Substitutions in an antibody Fv against Mth938-like domain-containing protein

The target is Mth938-like domain-containing protein, with the sequence: MAVPKIDSYHFGMIVIDGRPYLRDVIIYPDRVEGKWWREEGHSVAPADVWEVLQSPPEVLVIGQGSAGRMEVPDETRQRLRQAGIEVIAEPTARACETYHRLCEKRRVVAALHLTC

The starting Fv, numbered sequentially along each chain, is: VH: EVQLVESGGGLVQPGGSLRLSCAASGFTSSKYFMHWVRKAPGKGLEWVARIRSVTFITRYADSVKGRFTISADTSKNTAYLQMNSLRAEDTAVYYCSRFDLTDDEDDIYWGQGTLVTVSS VL: DIQMTQSPSSLSASVGDRVTITCRASQDIYHDLAWYQEKPGKAPKLLIYSAINLQSGVPSRFSGSRSGTDFTLTISSLQPEDFATYYCQQLREYPLTFGQGTKVEIK

Co-folded model of the target and the binder:
């Protein structure tokens, strides 16, 4: 049971297990969802991670876009911490590296914004 | 085979109300947007409203805010558009359109539409 | 709001012609654009998603491209069944606006 592997990330495109994605993604331990569509484009609301809150991983890695401009408001961080989830929010290239380091050792979900 | 079927259109006087339905069948995904889009006579397509599955968060075009309400009944696989305080400019064919959030491709499906005529 | 300026509003072409239709977004929408075909009395049909990707079941004569905020739908060899009105729609931010449409007629 292999977790998804990020092959490469560039502005606006991520390749996971040989497949290119042009939209924001959520990587779960058992699947990739290629249509992570938030209610506000540069902010992560609790509703944008609803499934994560219903089935908590150990770690949620959030890719905040190429320049790290996507916000993770305090409300969202608090809801995730209350569910026992460690939150790591970083610019997306770094988030990909963090996901790579953690994904085989812990139950990790990665929610990645691919553009600004 | 997936299908979207709109119903509830008809002739109504200005200031009146109608409720449109969009019945979905054959879909396997529980994650989607349901949209209403309209096409007025002699005009192009205009996005009207959206409801998100599961969370039921809604969005509206400014032209209909406060007058129209989108809703969904998951047990019936049906979305609704309650249209109040109707105006002549609301006359259009109303389509429901489903955007599937779980497929790798952008699967956007449309119904055949239902005609709403607002006329005195 | 993001405006989508679609051109031309109509065109006439012969079977076999190469047809191009353009949409310009008033701001960057990246690849968040769909192209639709609408025929009289029928539901709109998705042709191209994510600006450049052909929807399953759509003939390969259709293609989409992007250059910055300019988007192009190309029909490489027009067929009789391609008489329709074509729309782009941006999917980046609400309201999800459409171009005004391009009516394609056979000469």
């Amino acid at each position: 049971m292999a977790v998804p592997k990020i092959d490469s990330y560039h502005f606006g495109m991520i390749v996971i297990d040989g497949r290119p994605y042009l939209r924001d993604v959520i990587i779960y331990p058992d699947r990739v969802e290629g249509k992570w569509w938030r209610e506000e484009g540069h902010s992560v609301a609790p509703a944008d991670v609803w499934e994560v809150l219903q089935s908590p991983p150990e770690v949620l890695v959030i890719g905040q876009g190429s320049a790290g401009r996507m916000e993770v408001p305090d409300e969202t961080r608090q809801r995730l911490r209350q569910a026992g989830i460690e939150v790591i929010a970083e610019p997306t290239a770094r988030a990909c590296e963090t996901y790579h380091r953690l994904c085989e050792k812990r139950r990790v979900v990665a929610a990645l914004h691919l553009t600004c | 085979e997936v299908q979207l079927v709109e119903s509830g259109g008809g002739l109504v006087q200005p200031g009146g109300s109608l409720r449109l339905s969009c019945a979905a069948s054959g879909f396997t995904s529980s994650k989607y947007f349901m949209h209403w889009v309209r096409k007025a006579p002699g005009k192009g397509l205009e996005w009207v409203a959206r409801i998100r599955s599961v969370t039921f968060i809604t969005r509206y075009a400014d032209s209909v805010k406060g007058r129209f309400t989108i809703s969904a009944d998951t047990s019936k696989n049906t979305a609704y558009l309650q249209m109040n305080s109707l105006r002549a400019e609301d006359t259009a064919v109303y389509y429901c359109s489903r955007f599937d959030l779980t497929d790798d491709e952008d699967d956007i499906y449309w119904g055949q539409g239902t005609l709403v005529t607002v006329s005195s | 709001d993001i405006q989508m300026t679609q051109s031309p509003s109509s065109l006439s072409a012969s079977v076999g012609d190469r047809v191009t239709i353009t949409c310009r977004a008033s701001q960057d929408i990246y690849h968040d654009l769909a192209w639709y075909q609408e025929k009289p009395g029928k539901a709109p049909k998705l042709l191209i998603y994510s600006a450049i990707n052909l929807q399953s079941g759509v003939p390969s004569r259709f293609s989409g491209s992007r250059s910055g905020t300019d988007f192009t739908l190309t029909i490489s060899s027009l067929q009789p069944e391609d008489f329709a009105t074509y729309y782009c729609q941006q999917l980046r931010e609400y309201p999800l606006t459409f171009g005004q449409g391009t009516k394609v007629e056979i000469k």

All structures here are computer models, and the binding outcomes are predicted from them, not measured.

What does VH T102I + VL Y30S do to the starting design? It brings a large predicted loss. VL Tyr30 lies against target Phe11 and Thr115, whereas the small serine instead hydrogen bonds to the Cys116 backbone. VH residue 102 only grazes target Lys35 either way. Lost aromatic packing may contribute, but the two substitutions cannot be separated.

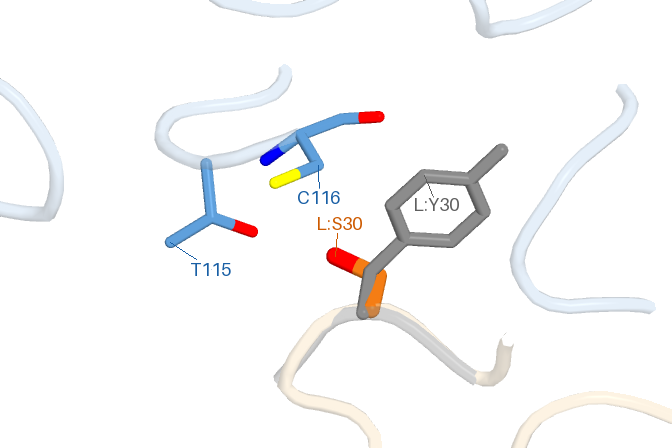
VL Y30S near target Thr115 and Cys116, with the old binder overlaid on the new pose, the old side chain gray, the new one orange and target residues blue. Each close-up shows one of several predicted models, with close polar atoms joined by dashes; some don't hold up in repeat predictions, and the text doesn't count them.

How does VL L91Q compare with the starting design? It ranks higher and is carried forward. Leucine in CDR-L3 packs against target Trp37. Glutamine keeps that contact and adds a hydrogen bond to Arg23, so its polar tip probably suits a spot between an aromatic ring and a charged group.

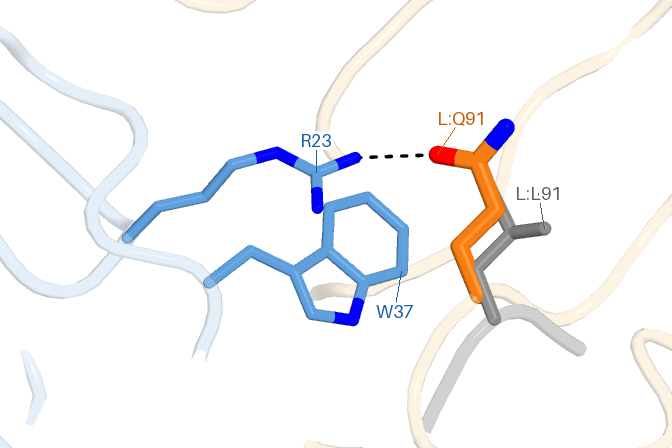
VL L91Q with target Arg23 and Trp37.

What follows from VH L101D + T102Y? The predicted effect is negative. These CDR-H3 positions skim the target before and after, near Lys35 and Glu33 respectively. However, VH Phe99 leaves target Trp37 and VL Gln91 loses its bond to Arg23, suggesting an indirect cost from rearranging the loop.

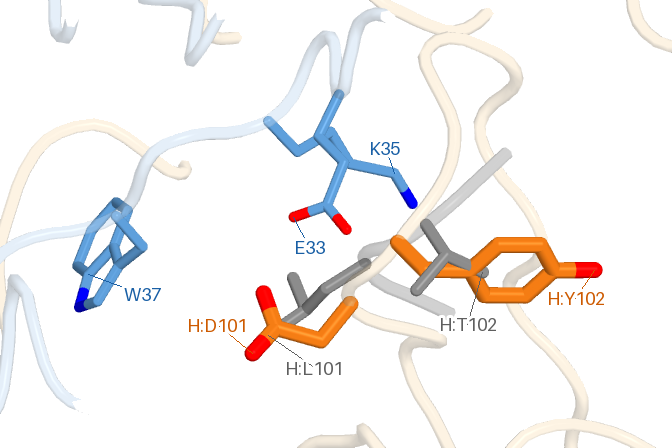
VH L101D + T102Y with target Glu33, Lys35 and Trp37.

What happens with VH V54G? The design ranks about level with the best design so far and is not kept. Glycine gives up most of the valine's packing on target Trp50. Nearby in CDR-H2, Thr55 settles against target Ala47 and Arg52 pairs with Asp48, which may compensate.

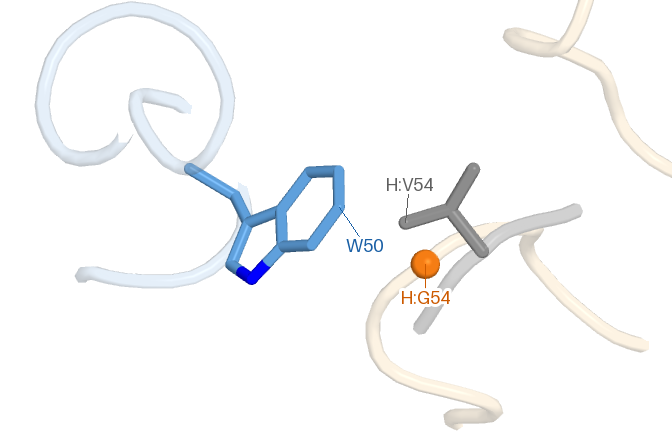
VH V54G with target Trp50.

How does VH F99H + D106E + VL R92F fare? It is a much poorer predicted binder, and the pose shifts. VH His99 retains little of the phenylalanine's contact with target Trp37, while residue 106 has no steady contact either way. VL Phe92 trades the arginine's hydrogen bond to target Thr115 for contacts with Gly41 and His42. No single substitution can be blamed.

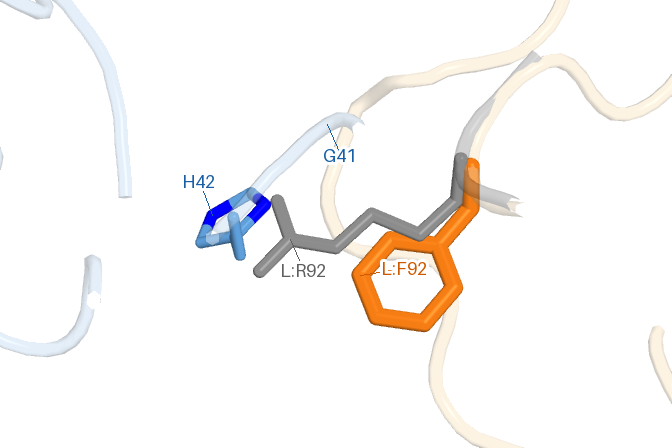
VL R92F near target Gly41 and His42, with the old binder overlaid on the new pose.

What is the effect of VH F99E + D106Y? The prediction is essentially unchanged, so the pair is left behind. Glu99 exchanges packing on target Trp37 for packing and a salt bridge with Lys35, and Tyr106 just brushes Arg23. VH Asp100 and Asp103 lose their backbone hydrogen bonds to Lys35, perhaps offsetting the new charge pair.

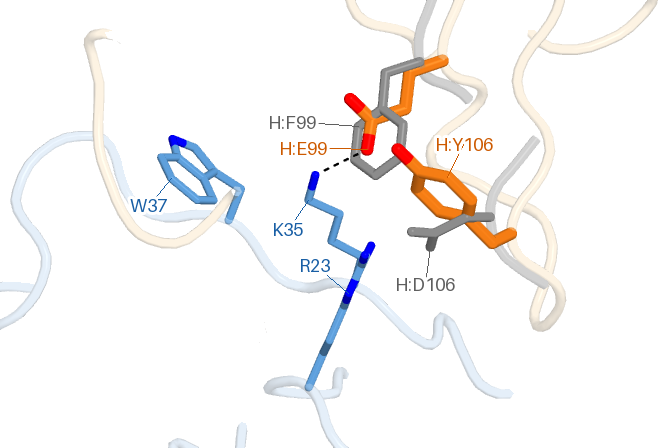
VH F99E + D106Y with target Arg23, Lys35 and Trp37.

And VH V54G + F99E? This gives a predicted gain, and both substitutions join VL L91Q in the best design so far. Glu99 again pairs with target Lys35, and Gly54 again eases off Trp50 as Thr55 meets Ala47. VH Arg52 switches from target Glu39 to Glu51, and VH Asp103 bonds backbone to backbone with Gly34. Since V54G alone was neutral, the benefit may come from Glu99 or from the combination.

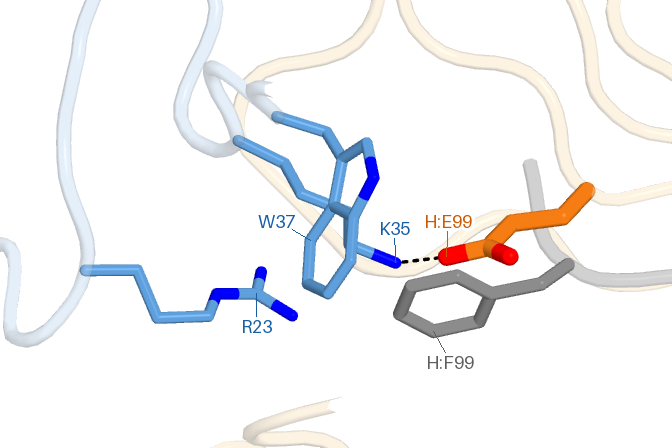
VH F99E with target Arg23, Lys35 and Trp37.

What comes of VL Y30F + H31F? The design holds about the same rank and is not adopted. In CDR-L1, Phe30 covers target Phe11 and Thr115 as tyrosine does, and Phe31 replaces histidine against Leu22. The tyrosine hydroxyl and the histidine's polarity both seem dispensable.

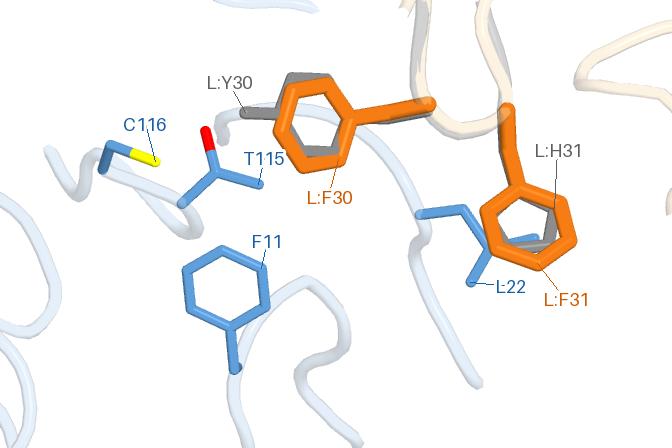
VL Y30F + H31F with target Phe11, Leu22, Thr115 and Cys116.

Where does VH R52L + L101Y rank? It ranks far lower. Leucine cannot replace the salt bridge from Arg52 to target Glu51 and only grazes Glu39. Tyr101, like the leucine before it, remains marginal at target Glu33 and Lys35, while VH Asp103 and Asp104 lose their hold on Gly34 and Tyr21. Removing a positive charge from an acidic patch is a plausible cause, though it is not tested alone.

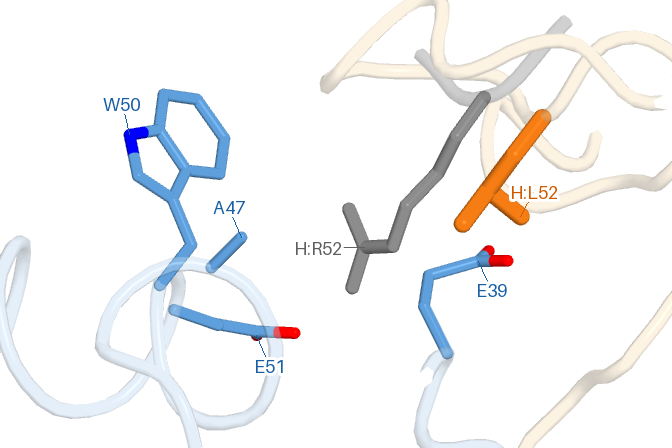
VH R52L with target Glu39, Ala47, Trp50 and Glu51.

What does VH S53R + R59H change? The predicted effect is strongly negative. Ser53 sits lightly against target Glu51, but arginine there finds no steady partner despite its complementary charge. His59 turns the salt bridge with target Glu39 into a hydrogen bond, and VH Asp103 loses its bond to Gly34. Either substitution could be responsible.

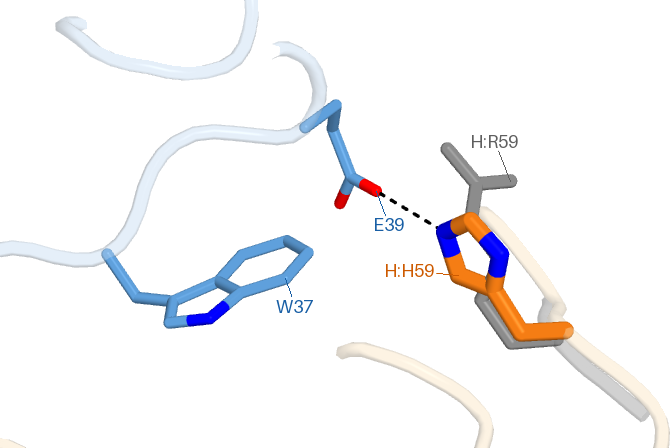
VH R59H with target Trp37 and Glu39.

What about VH S53I + T102S? The result is a predicted loss. Ile53 also lacks steady contact, and Ser102 keeps only a slight touch on target Glu33, where threonine also brushes Arg31 and Val32. VH Arg52 swings from target Glu51 back to Glu39. Both larger residues at position 53 accompany losses, hinting that CDR-H2 prefers a small one there.

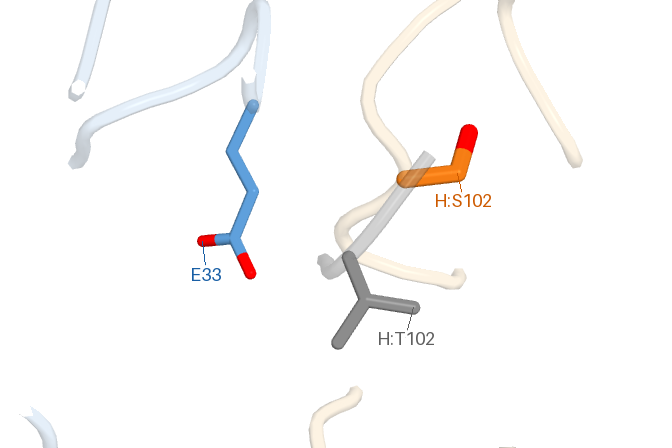
VH T102S with target Glu33.

How does the Fv respond to VH S29D + D104W + VL N53L? It becomes a better predicted binder, and all three substitutions are retained. VH Trp104 surrenders the aspartate's salt bridge to target Arg19 and hydrogen bond to Tyr21, but packs on both and forms a backbone bond with Val32. VL Leu53 rests against target Leu22, which asparagine hardly reaches. VH residue 29 has no steady contact in either form. Better nonpolar packing is a reasonable explanation, but the credit cannot be divided.

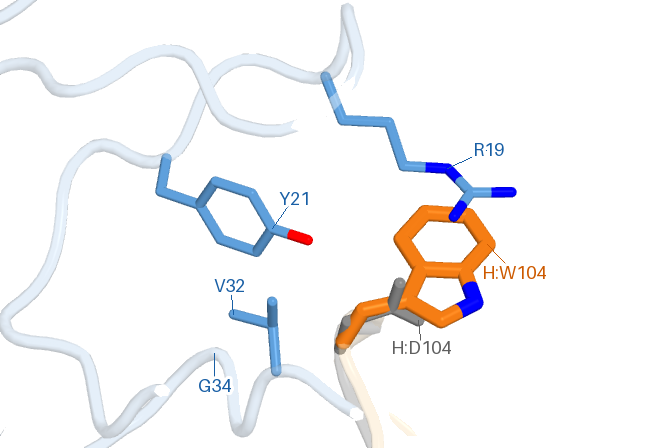
VH D104W with target Arg19, Tyr21, Val32 and Gly34.

What does the framework substitution VL Y49Q do? It ranks lower than the best design so far. Tyrosine only grazes target Arg23, and glutamine grazes Arg23 and Lys35. Yet the backbone bonds from VH Asp103 and Trp104 to target Gly34 and Val32 disappear, so the tyrosine may help hold CDR-H3 in place.

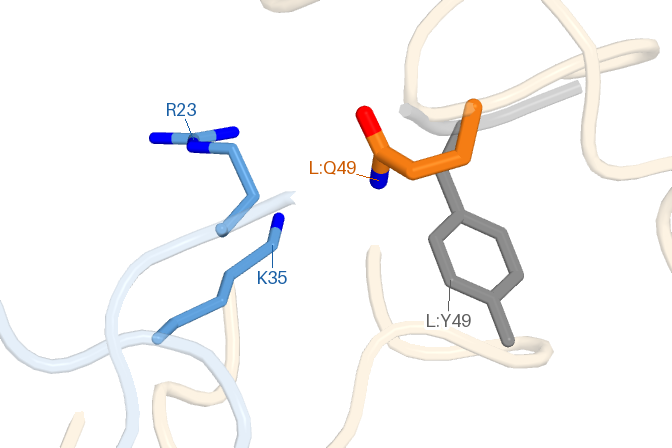
VL Y49Q with target Arg23 and Lys35.

What is the outcome of VH E99K + T102S + VL I52Y? There is a large predicted loss, and the complex cannot be modeled with confidence. Beforehand, VH Glu99 pairs with target Lys35, VH Thr102 skims Arg31 to Glu33, and VL Ile52 packs on Leu22. Lysine facing lysine could be repulsive, but without reliable new contacts this remains a guess.

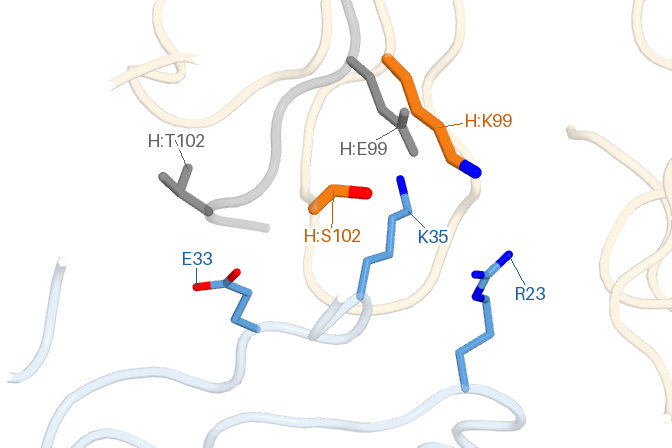
VH E99K + T102S with target Arg23, Glu33 and Lys35.

Where does VH D103L + VL S50K leave the design? It ranks much lower. VH Leu103 loses the backbone bond to target Gly34. VL Lys50 keeps the serine's contact with target Leu22 and extends to Arg23, while VL Ile52 and Leu53 come away from Leu22. A long, positive side chain beside an arginine may unsettle CDR-L2, although the CDR-H3 change could matter as much.

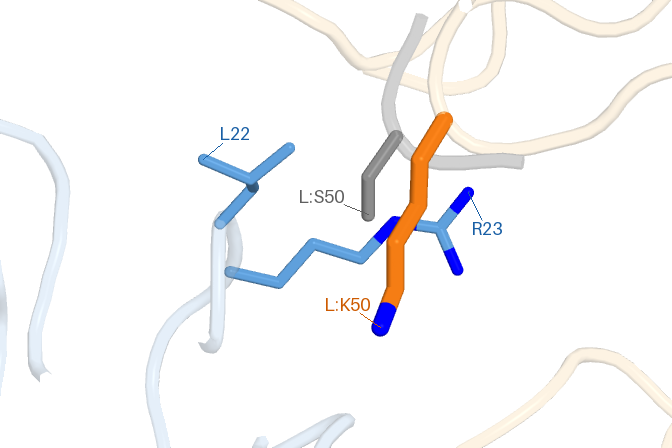
VL S50K with target Leu22 and Arg23.

How much does VH R59Q matter? It makes little predicted difference, and arginine stays. Glutamine replaces the salt bridge to target Glu39 with a hydrogen bond, so the charge appears optional. This points toward Arg53 in the earlier S53R + R59H loss, without clearing histidine.

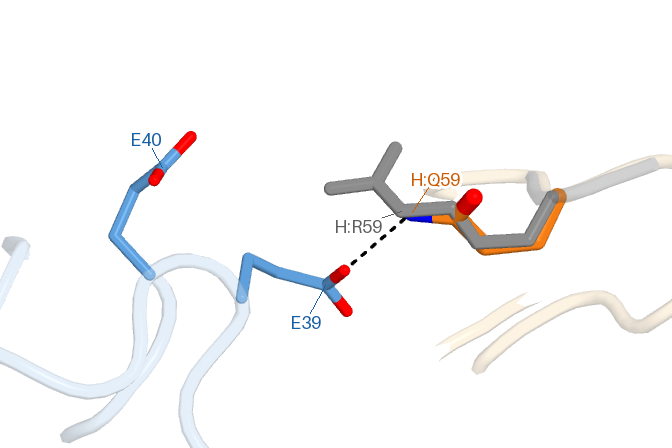
VH R59Q with target Glu39 and Glu40.

What results from VL Y30R + D32E? The predicted effect is neutral, and neither substitution is kept. Arg30 abandons target Phe11 and scarcely meets Thr115, while the longer Glu32 packs on Arg23, which aspartate only brushes. One may offset the other, or the ring at position 30 may matter less than the Y30S design suggests.

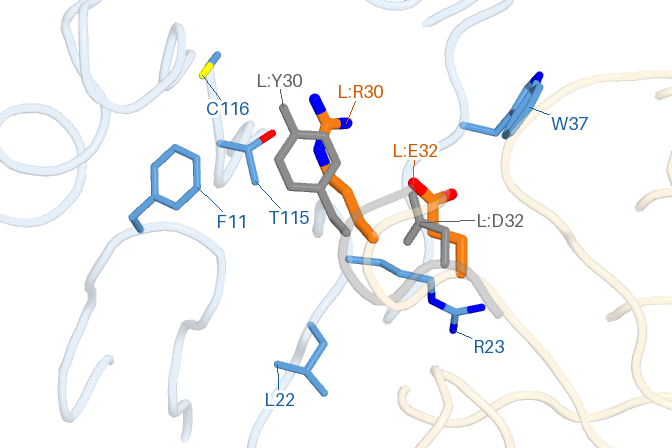
VL Y30R + D32E with target Phe11, Leu22, Arg23, Trp37, Thr115 and Cys116.

The best design overall carries VH S29D + V54G + F99E + D104W and VL N53L + L91Q. It is a far better predicted binder than the start, with a confidently modeled interface: VH: EVQLVESGGGLVQPGGSLRLSCAASGFTDSKYFMHWVRKAPGKGLEWVARIRSGTFITRYADSVKGRFTISADTSKNTAYLQMNSLRAEDTAVYYCSREDLTDWEDDIYWGQGTLVTVSS VL: DIQMTQSPSSLSASVGDRVTITCRASQDIYHDLAWYQEKPGKAPKLLIYSAILLQSGVPSRFSGSRSGTDFTLTISSLQPEDFATYYCQQQREYPLTFGQGTKVEIK

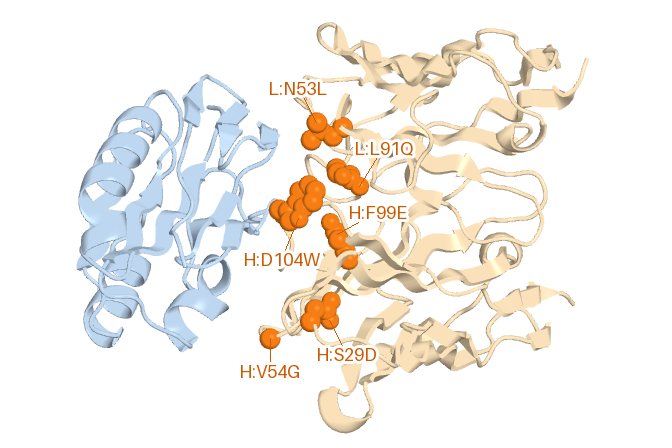
The whole final complex, with the target pale blue, the binder pale orange and side chains that differ from the start as orange spheres.

The predictions favor a binder that matches this target's charges and covers its exposed nonpolar groups. Target Glu33, Glu39 and Glu51 are met by basic residues at VH 31, 50, 52 and 59, though glutamine also serves at 59. Target Lys35 and Arg23 are met by acidic VH Glu99 and Asp106. Glutamine is preferred to leucine at VL 91, although its bond to Arg23 is not a steady feature of the final model.

For packing, the favored design places aromatic VH Phe33 and VL Tyr94 on target Trp37, VH Trp104 on Arg19 and Tyr21, and VH Thr55 on Ala47 and Trp50. VL His31, Ser50, Ile52 and Leu53 surround target Leu22, and VL Tyr30 covers Phe11 and Thr115, as phenylalanine also can. The CDR-H3 backbone bonds to target Val32 and Gly34.

The predictions argue against replacing VL Tyr49 with glutamine. Less certainly, because these changes come only in combinations, they disfavor lysine at VH 99 or VL 50, leucine at VH 52, bulk at VH 53 and changes at VH 101 to 103. Even residues that hardly touch the target deserve care, since they may position the loops that do.